The target is the medium subunit of a dehydratase from Bacillota. The site is a helix rich in glutamates, with a strand running beside it, and the binder is a nanobody. All structures and binding effects described here come from computation, not experiment.

Target sequence: MRAYEEIKPAVVIYCEDENAGSAYLNRICEGLEEEGVPFEVVIKSGDEPEFMAQNAARDSRIGIGIFLGRDGTCLLQHTKMPYNMPVMKIHGRLASAGDYRRLGANAARLAKNVPLSF

Starting nanobody sequence: QVQLVESGGGVVQPGRSLRLSCAASGSNFSILRMGWYRQAPGKQRELVASIFSDSGSTNYADSVKGRFTISRDNSKNTMYLQMNSLKPEDTAVYYCYARVFLRDGTILRYNTAYWGQGTQVTVSS

In silico complex, binder last:
């Protein structure tokens, strides 16, 4: 039996081309999937990380965006936050795989208005 | 555009083993997670096991922990369920399940689920 439903994304992820299919992106998406929140990934570049995250949030129906940069820097943002005050930031050089999974889970929790996990 | 084909079901005696396979095919997709659900007559469909394609992270229903092992071969887009120490309570139709990304240019669209047609497992004493 084949069944699927069209899911409208609640979280928008902008990632630079170098990260399409990367372990970084996959860990973020695993976190979102475990929390059961739909998302969309768009390949984009050309701006500072904080503006990219803000723009991803603006593309989201509920105002939640993620930017994943080529060096693994990753920002979780909400449209109600100033561009320079992301909800969460990962510095790629110092991060672990668990950090990316947790950022994805927190994006989902923000969408569901439940407590975040740091 | 993604098809899931299960195989490996059958009739076995209690205590024996079966190995289920699920192959995903199609174009312009990649798998985030695959898994097995089962449904016995008159009961709700329940999750048996799931596995994330990239990390290999697994989840199991309590009723099958220690007896069933889920694995995958990403090169073949195929998932396996090794079912050991089978009990009559394991009798059900087993459905393969996948959540995938569908690539459309610069966008990776996430779908809720694709399902196989189901394969019968019968454990008779």
């Amino acid at each position: 039996m084949r069944a699927y439903e069209e899911i409208k994304p609640a979280v928008v992820i902008y990632c630079e081309d170098e990260n399409a299919g990367s372990a970084y992106l996959n860990r973020i998406c695993e976190g979102l999937e475990e929390e059961g929140v739909p998302f969309e990934v768009v390949i984009k570049s050309g701006d500072e990380p904080e503006f990219m995250a803000q723009n991803a949030a603006r593309d989201s129906r509920i105002g939640i965006g993620i930017f994943l940069g080529r060096d693994g820097t990753c920002l979780l943002q909400h449209t109600k936050m100033p561009y320079n005050m992301p909800v969460m930031k990962i510095h790629g050089r110092l991060a672990s795989a668990g950090d990316y999974r947790r950022l994805g889970a927190n994006a989902a929790r923000l969408a569901k208005n439940v407590p975040l996990s740091f | 555009q993604v098809q899931l084909v299960e195989s490996g079901g059958g009739v076995v005696q209690p205590g024996r083993s079966l190995r289920l396979s699920c192959a995903a095919s199609g174009s312009n997709f990649s798998i985030l997670r695959m898994g097995w659900y089962r449904q016995a007559p008159g009961k709700q469909r329940e999750l048996v096991a799931s596995i994330f394609s990239d990390s290999g992270s697994t989840n199991y229903a309590d009723s099958v922990k220690g007896r069933f092992t889920i694995s995958r071969d990403n090169s073949k887009n195929t998932m396996y369920l090794q079912m050991n120490s089978l009990k009559p309570e394991d009798t059900a139709v087993y459905y393969c399940y996948a959540r995938v990304f569908l690539r459309d240019g610069t966008i990776l669209r996430y779908n809720t689920a694709y399902w196989g047609q189901g394969t019968q497992v019968t454990v008779s004493s």

Residues are numbered sequentially along each chain, not by an antibody scheme. At the start, binder L32, F52 and Y110 gather around target E33, which also forms salt bridges with binder R33 and R99. Each step makes substitutions in the template, the best design so far, and is judged against it.

The first step is R99->G in CDR3, where the arginine lies against target E33 and pairs with its charge. The variant ranks better and becomes the template. G99 makes no lasting contact, but binder S55 now touches target R27, and binder R109 forms a salt bridge with target E40. Removing a long side chain may let the loops settle, repaying the loss of a charge pair.

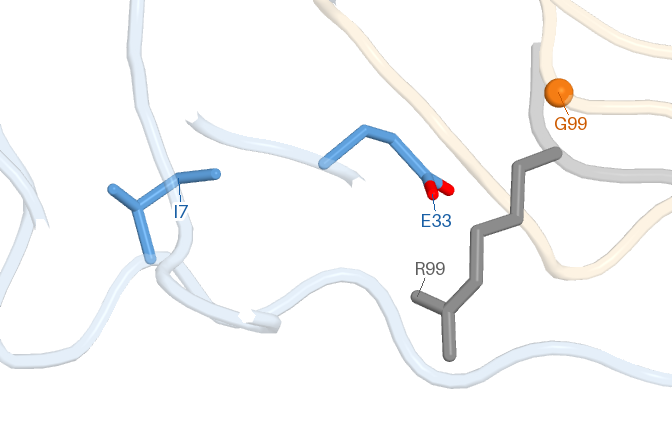
R99->G near target I7 and E33, with the old side chain in gray, the new one in orange and target residues in blue. Throughout, dashed lines are the polar contacts of just the one model drawn; the text goes by what most predictions agree on, which may be fewer bonds.

Next comes S55->Y + F101->Y. S55 in CDR2 touches target R27 and hydrogen-bonds to E30, while F101 in CDR3 rests on target C29 and F39. The pair is predicted to be very damaging. No reliable binding pose emerges, so there are no new contacts to read. Both side chains grow and crowding is plausible, but neither can be blamed alone.

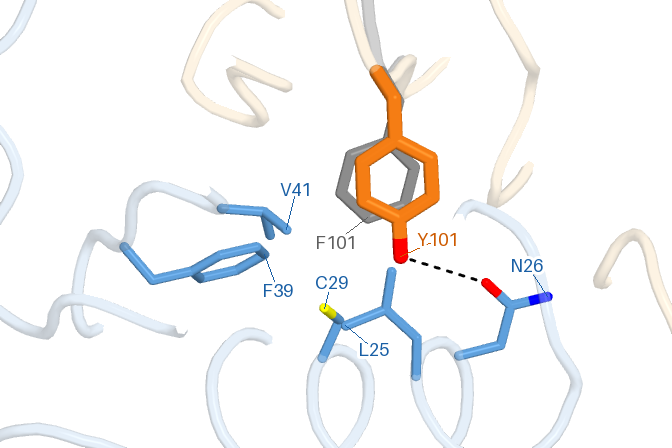
F101->Y among target L25, N26, C29, F39 and V41.

L32->F + L108->S replaces two leucines. L32 in CDR1 sits against target N26, C29 and E33; L108 in CDR3 touches target A20 and V41 and shares a backbone hydrogen bond with V41. This variant ranks far worse and cannot be placed on the target with confidence. The phenyl ring may be too bulky, serine may offer too little nonpolar surface, or both.

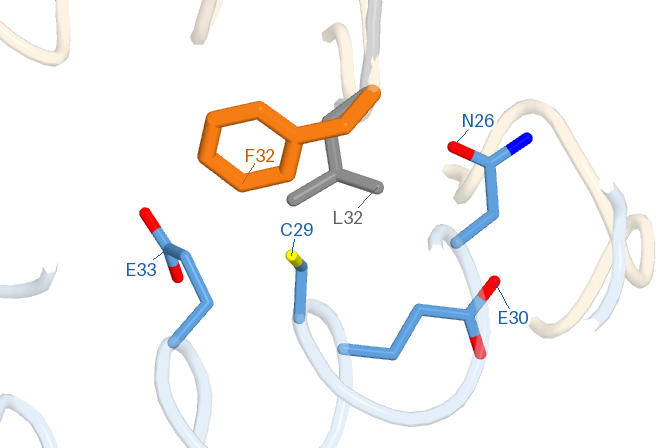
L32->F overlaid on the template's pose, with target N26, C29, E30 and E33.

L108->F changes only the leucine beside target A20 and V41. The modelled interaction gets much weaker. F108 keeps the backbone bond to V41, but its side chain meets target I43 in place of A20 and V41. Binder L32 also loses target N26, and binder S55 loses target R27, suggesting that the ring fits poorly and shifts the other loops.

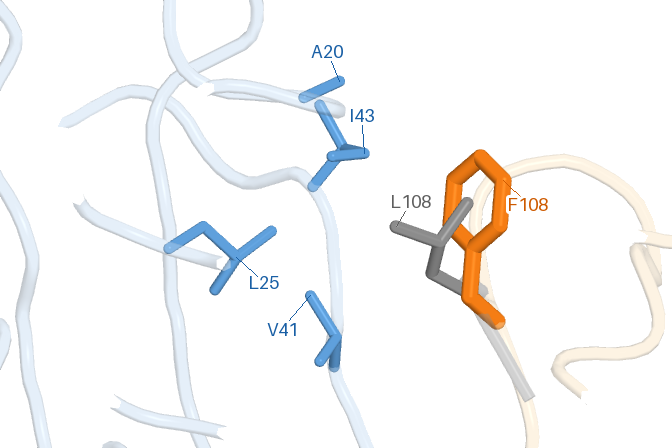
L108->F beside target A20, L25, V41 and I43.

Y110->R replaces a CDR3 tyrosine that lies against target E33 and F39 and hydrogen-bonds to E33. The predicted effect is strongly negative, and the pose becomes uncertain. Although arginine complements glutamate in charge, it probably cannot reproduce the combination of a rigid aromatic ring and a precisely placed hydroxyl.

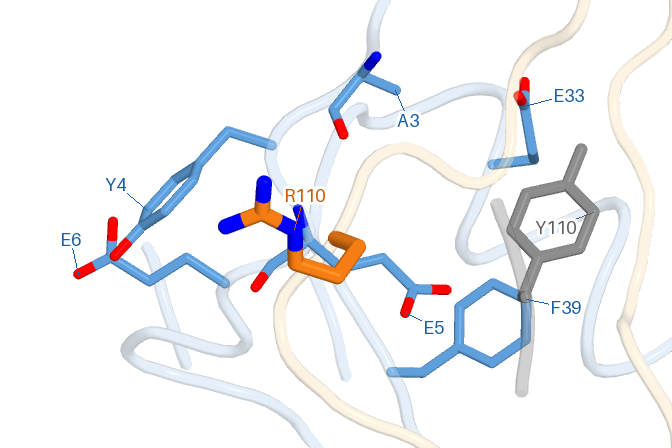
Y110->R overlaid on the template's pose, with target residues including Y4, E33 and F39.

In L32->R + R109->K, the leucine contacts target N26, C29 and E33, and the CDR3 arginine pairs with target E40. Together the substitutions are predicted to weaken binding greatly. The model finds no dependable arrangement of the complex. Burying a charge at position 32 seems more disruptive than exchanging one positive residue for another, though this step does not separate the two.

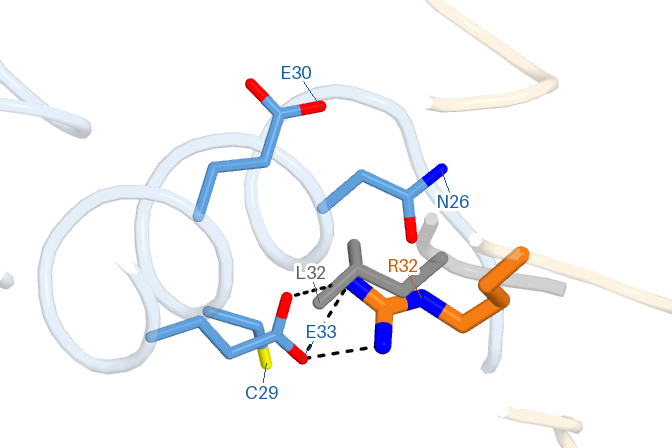
L32->R facing target N26, C29, E30 and E33.

The next step is D54->E + T106->D. D54 in CDR2 touches target N26 and forms a salt bridge with R27, while T106 in CDR3 bonds backbone to backbone with target I43. The pair is predicted to be advantageous, and both enter the template. E54 keeps the old contacts, adds packing against target A23 and R27, and makes a backbone hydrogen bond to E30. D106 retains the bond to I43. Binder S55 loses target R27 and binder I107 loses target E40. Glutamate's longer reach is a plausible source of the gain, but it is not tested alone.

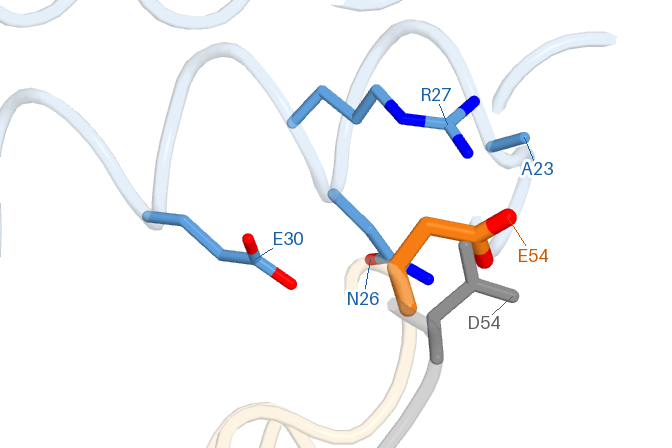
D54->E alongside target A23, N26, R27 and E30.

F52->R + D106->E alters the CDR2 ring lying on target E30 and E33, along with the residue whose backbone pairs with target I43. The result ranks far worse. E106 preserves the backbone bond. R52 touches target E30 and E34 and gains a salt bridge with E33, but it also approaches target R101. Repulsion there, or loss of the ring, may outweigh the new attraction: an acidic patch can have a basic neighbor.

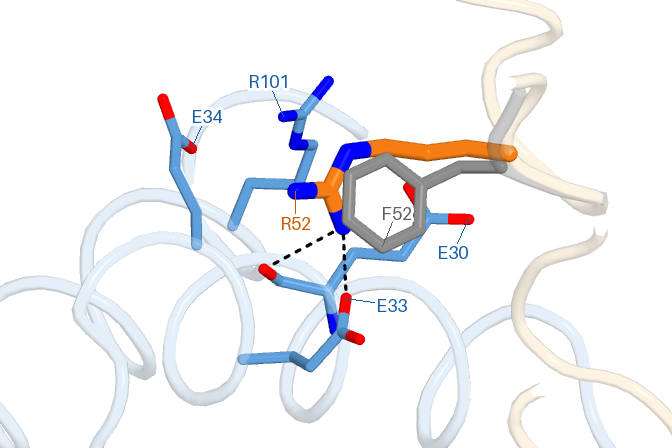
F52->R with target E30, E33, E34 and R101.

F52->W + L108->I revisits the ring on target E30 and E33 and the leucine on target A20 and V41. These substitutions are predicted to be tolerated, with no real gain, so the template stays. W52 covers the same glutamates, and I108 keeps the leucine's contacts while adding target I43. Binder D106 also gains packing on I43, whereas binder E54 loses its bond to E30. Keeping an aromatic at 52 and an aliphatic at 108 appears to preserve the fit.

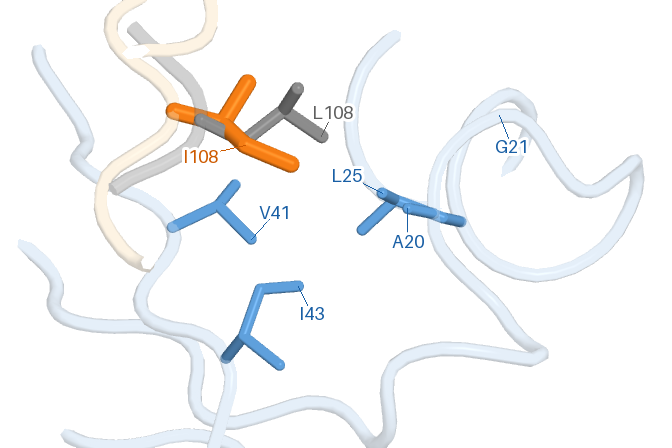
L108->I among target A20, G21, L25, V41 and I43.

D104->E lengthens a CDR3 residue that has no persistent contact with the target. The ranking is essentially unchanged, and the substitution is not kept. E104 also stays free of the target, so the extra methylene presumably has little to act on.

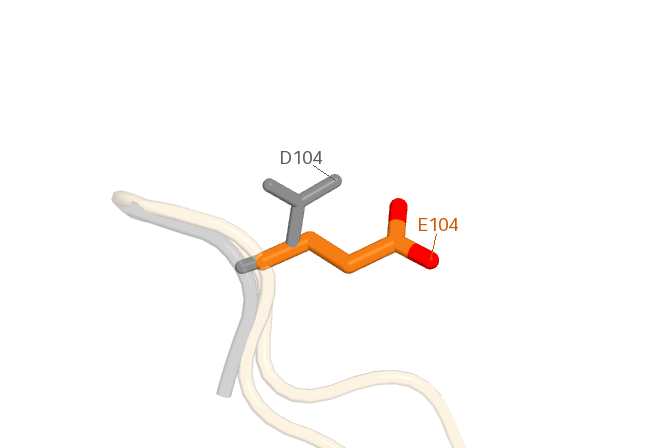
D104->E, with no target residue close enough to be drawn.

In N28->I + T112->D, N28 in CDR1 has no stable target partner, and T112 in CDR3 only grazes target E33. The modelled interaction gets stronger, and both substitutions are carried forward. I28 makes no steady contact either, and D112 puts a negative charge near E33, so the direct contacts do not explain the gain. Elsewhere, binder F29 now meets target A20 and G21, and binder E54 hydrogen-bonds to target N26. The benefit may come indirectly, through the shape of CDR1.

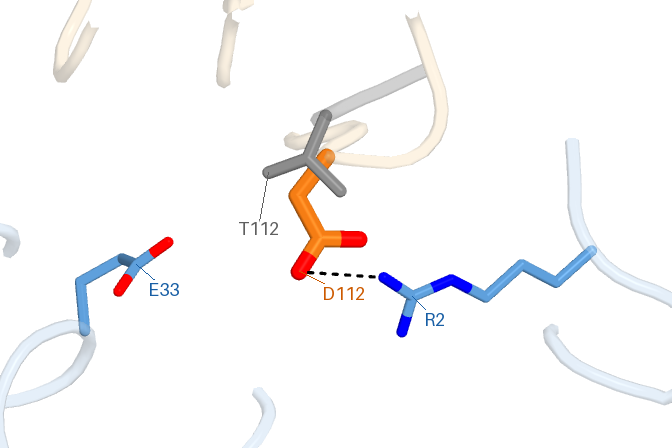
T112->D near target R2 and E33.

S57->T adds a methyl group to a CDR2 serine that just brushes target R101. The predicted effect is neutral, leaving the template as it is. T57 has no lasting contact, consistent with a position on the rim of the interface.

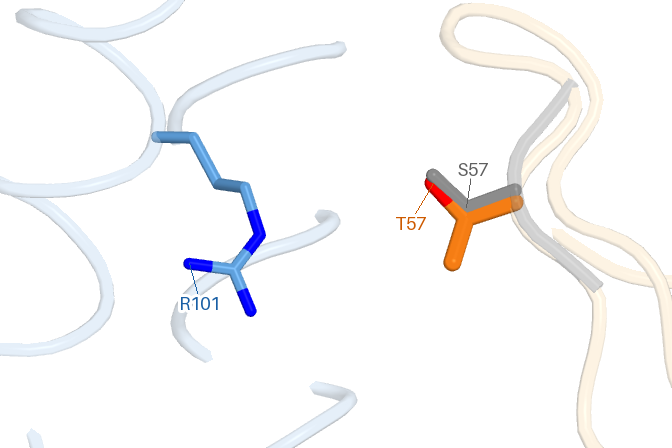
S57->T and target R101.

Y110->K returns to the tyrosine that contacts target F39 and hydrogen-bonds to E33. It is predicted to weaken binding sharply. K110 still touches both residues and forms a salt bridge with E33, but binder L32 loses its contact with target N26, and binder E54 its hydrogen bond there. With both lysine and arginine faring poorly, positive charge seems no substitute for the tyrosine's shape and hydroxyl.

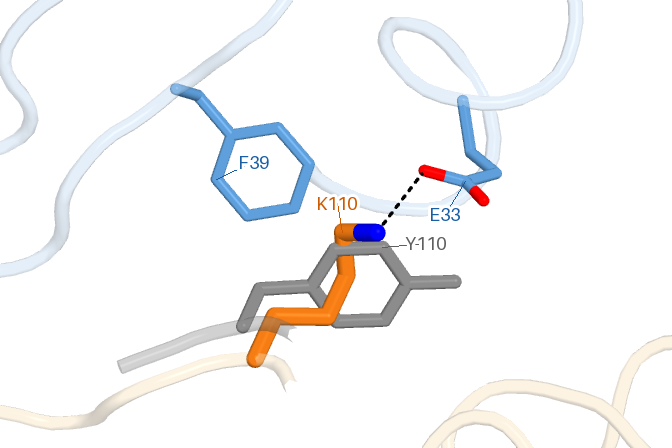
Y110->K against target E33 and F39.

L32->N + F101->K changes the leucine now spanning target N26, C29, E30 and E33 and the phenylalanine on target C29 and F39. The variant ranks far worse, and no trustworthy pose is found. The original side chains both cover C29, and polar replacements probably pay a cost for shedding water there, although their separate effects are unknown.

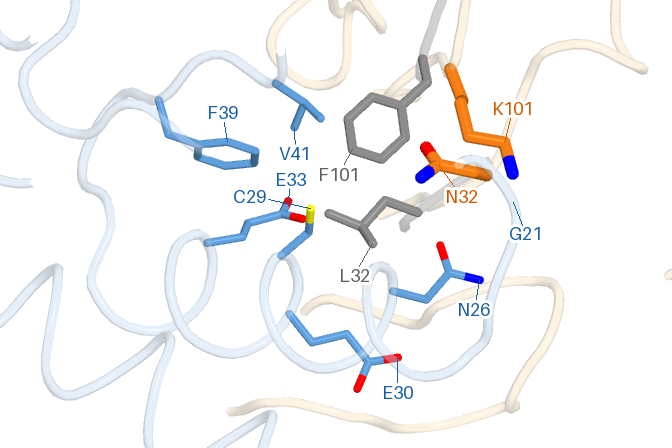
L32->N + F101->K with target residues including N26, C29, E33 and F39.

F101->L + N111->D changes the same ring on target C29 and F39, plus a CDR3 asparagine without a regular target contact. The predicted effect is negative. L101 reaches F39 but not C29, and D111 remains unengaged. Binder L32 loses target E30 and E33, and binder L108 loses target A20; new polar links from binder S53 to target E30 and binder R109 to target E40 do not compensate. Leucine may be too small to fill the ring's space, though the added charge could also contribute.

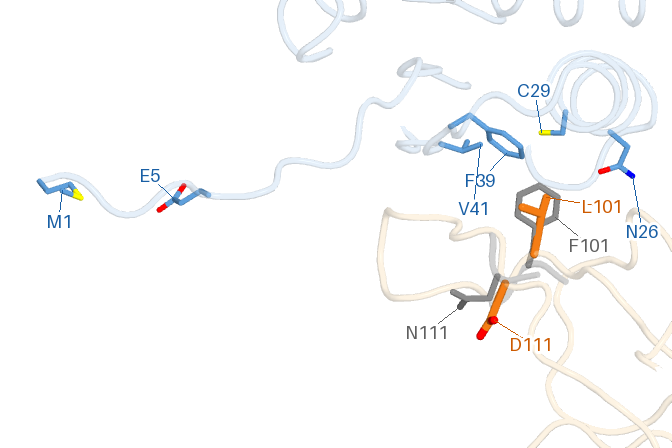
F101->L + N111->D with target residues including C29, F39 and V41.

In F52->H + R103->V, the phenylalanine covers target E30, E33 and E34, and the CDR3 arginine forms a salt bridge with target D17. The modelled interaction becomes much weaker. H52 touches E30 and E34 and hydrogen-bonds to E33, while binder Y110 loses its own bond to E33. V103 leaves D17 without its partner, and binder I107 loses target V42. Competition for E33 or the missing salt bridge could each account for the decline.

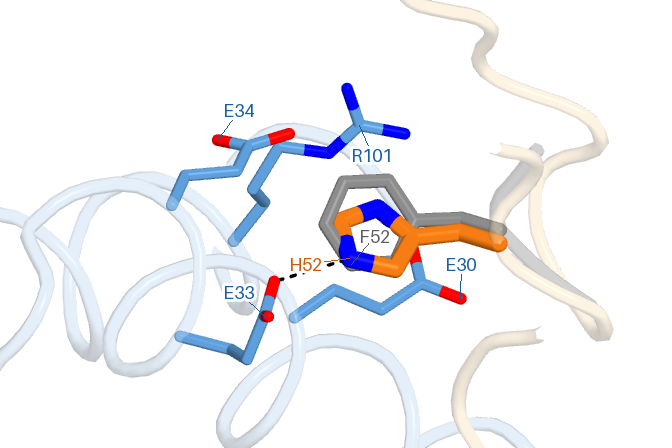
F52->H beside target E30, E33, E34 and R101.

F52->I + R103->P again replaces the ring over the target's glutamates and the arginine paired with target D17. The combination is predicted to be severely damaging, with no pose reliable enough to inspect. Isoleucine lacks a flat face, and proline both removes the charge and constrains the CDR3 backbone; either might be responsible.

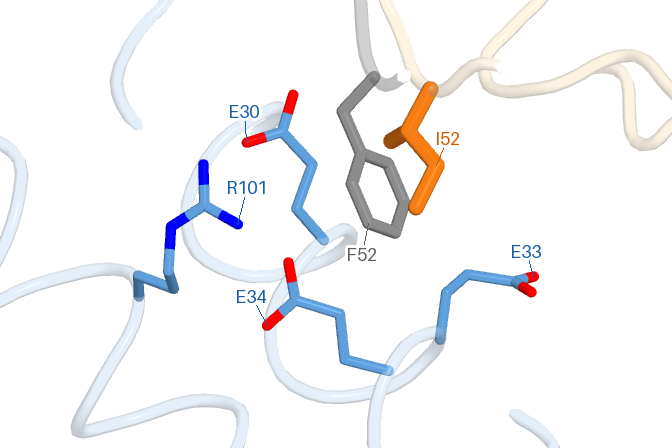
F52->I near target E30, E33, E34 and R101.

D104->E + D112->T changes an aspartate with no settled contact and restores threonine where the other sits near target E33. The variant ranks about the same and is not adopted. T112 only skims E33, and the like-charge pairing disappears. Since D104->E is neutral alone, D112 seems to matter little, which points indirectly to N28->I as the source of the earlier gain.

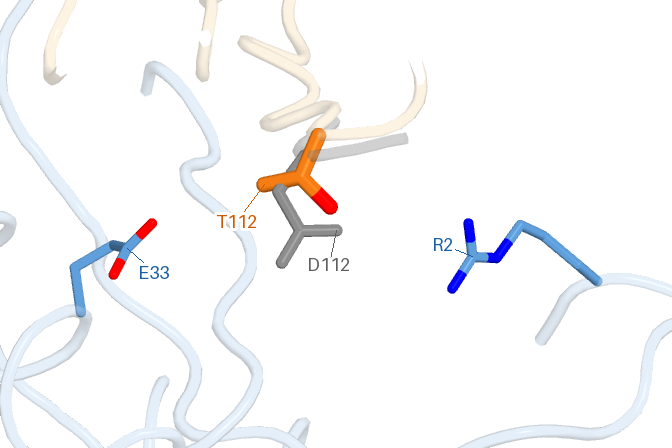
D112->T near target R2 and E33.

The best design overall carries N28->I + D54->E + R99->G + T106->D + T112->D. It ranks far better than the starting nanobody, and its interface is predicted with confidence.

Final nanobody sequence: QVQLVESGGGVVQPGRSLRLSCAASGSIFSILRMGWYRQAPGKQRELVASIFSESGSTNYADSVKGRFTISRDNSKNTMYLQMNSLKPEDTAVYYCYAGVFLRDGDILRYNDAYWGQGTQVTVSS

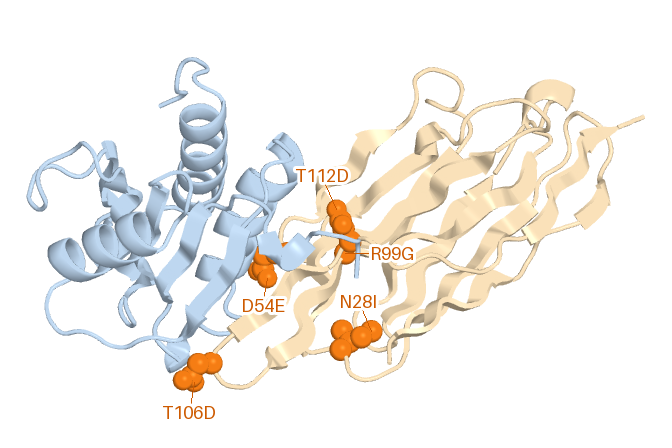
The final complex, with the target in pale blue, the binder in pale orange and side chains that differ from the start as orange spheres.

The predictions favor a binder that covers this acidic helix with nonpolar and aromatic side chains. On the binder, that means leucine at 32 and phenylalanine at 101 around target C29, phenylalanine or tryptophan at 52 over target E30 and E33, and tyrosine at 110 against target E33 and F39. The evidence for 32, 52 and 101 comes from paired substitutions and is less direct. Along the strand, binder 106 and 108 make backbone bonds to target I43 and V41, and 108 is best served by leucine or isoleucine.

Around this core, the favored design has glutamate at 54 reaching target N26 and R27, serine at 55 bonding to target E30, arginine at 103 paired with target D17, and glycine at 99 and isoleucine at 28, which probably act through loop shape. Positions 57, 104 and 112 accept the modest changes tried. The predictions argue against a bulky ring at 108, against polar replacements in the nonpolar core, and above all against trading well-fitted side chains for positive charges simply because the target's surface is negative.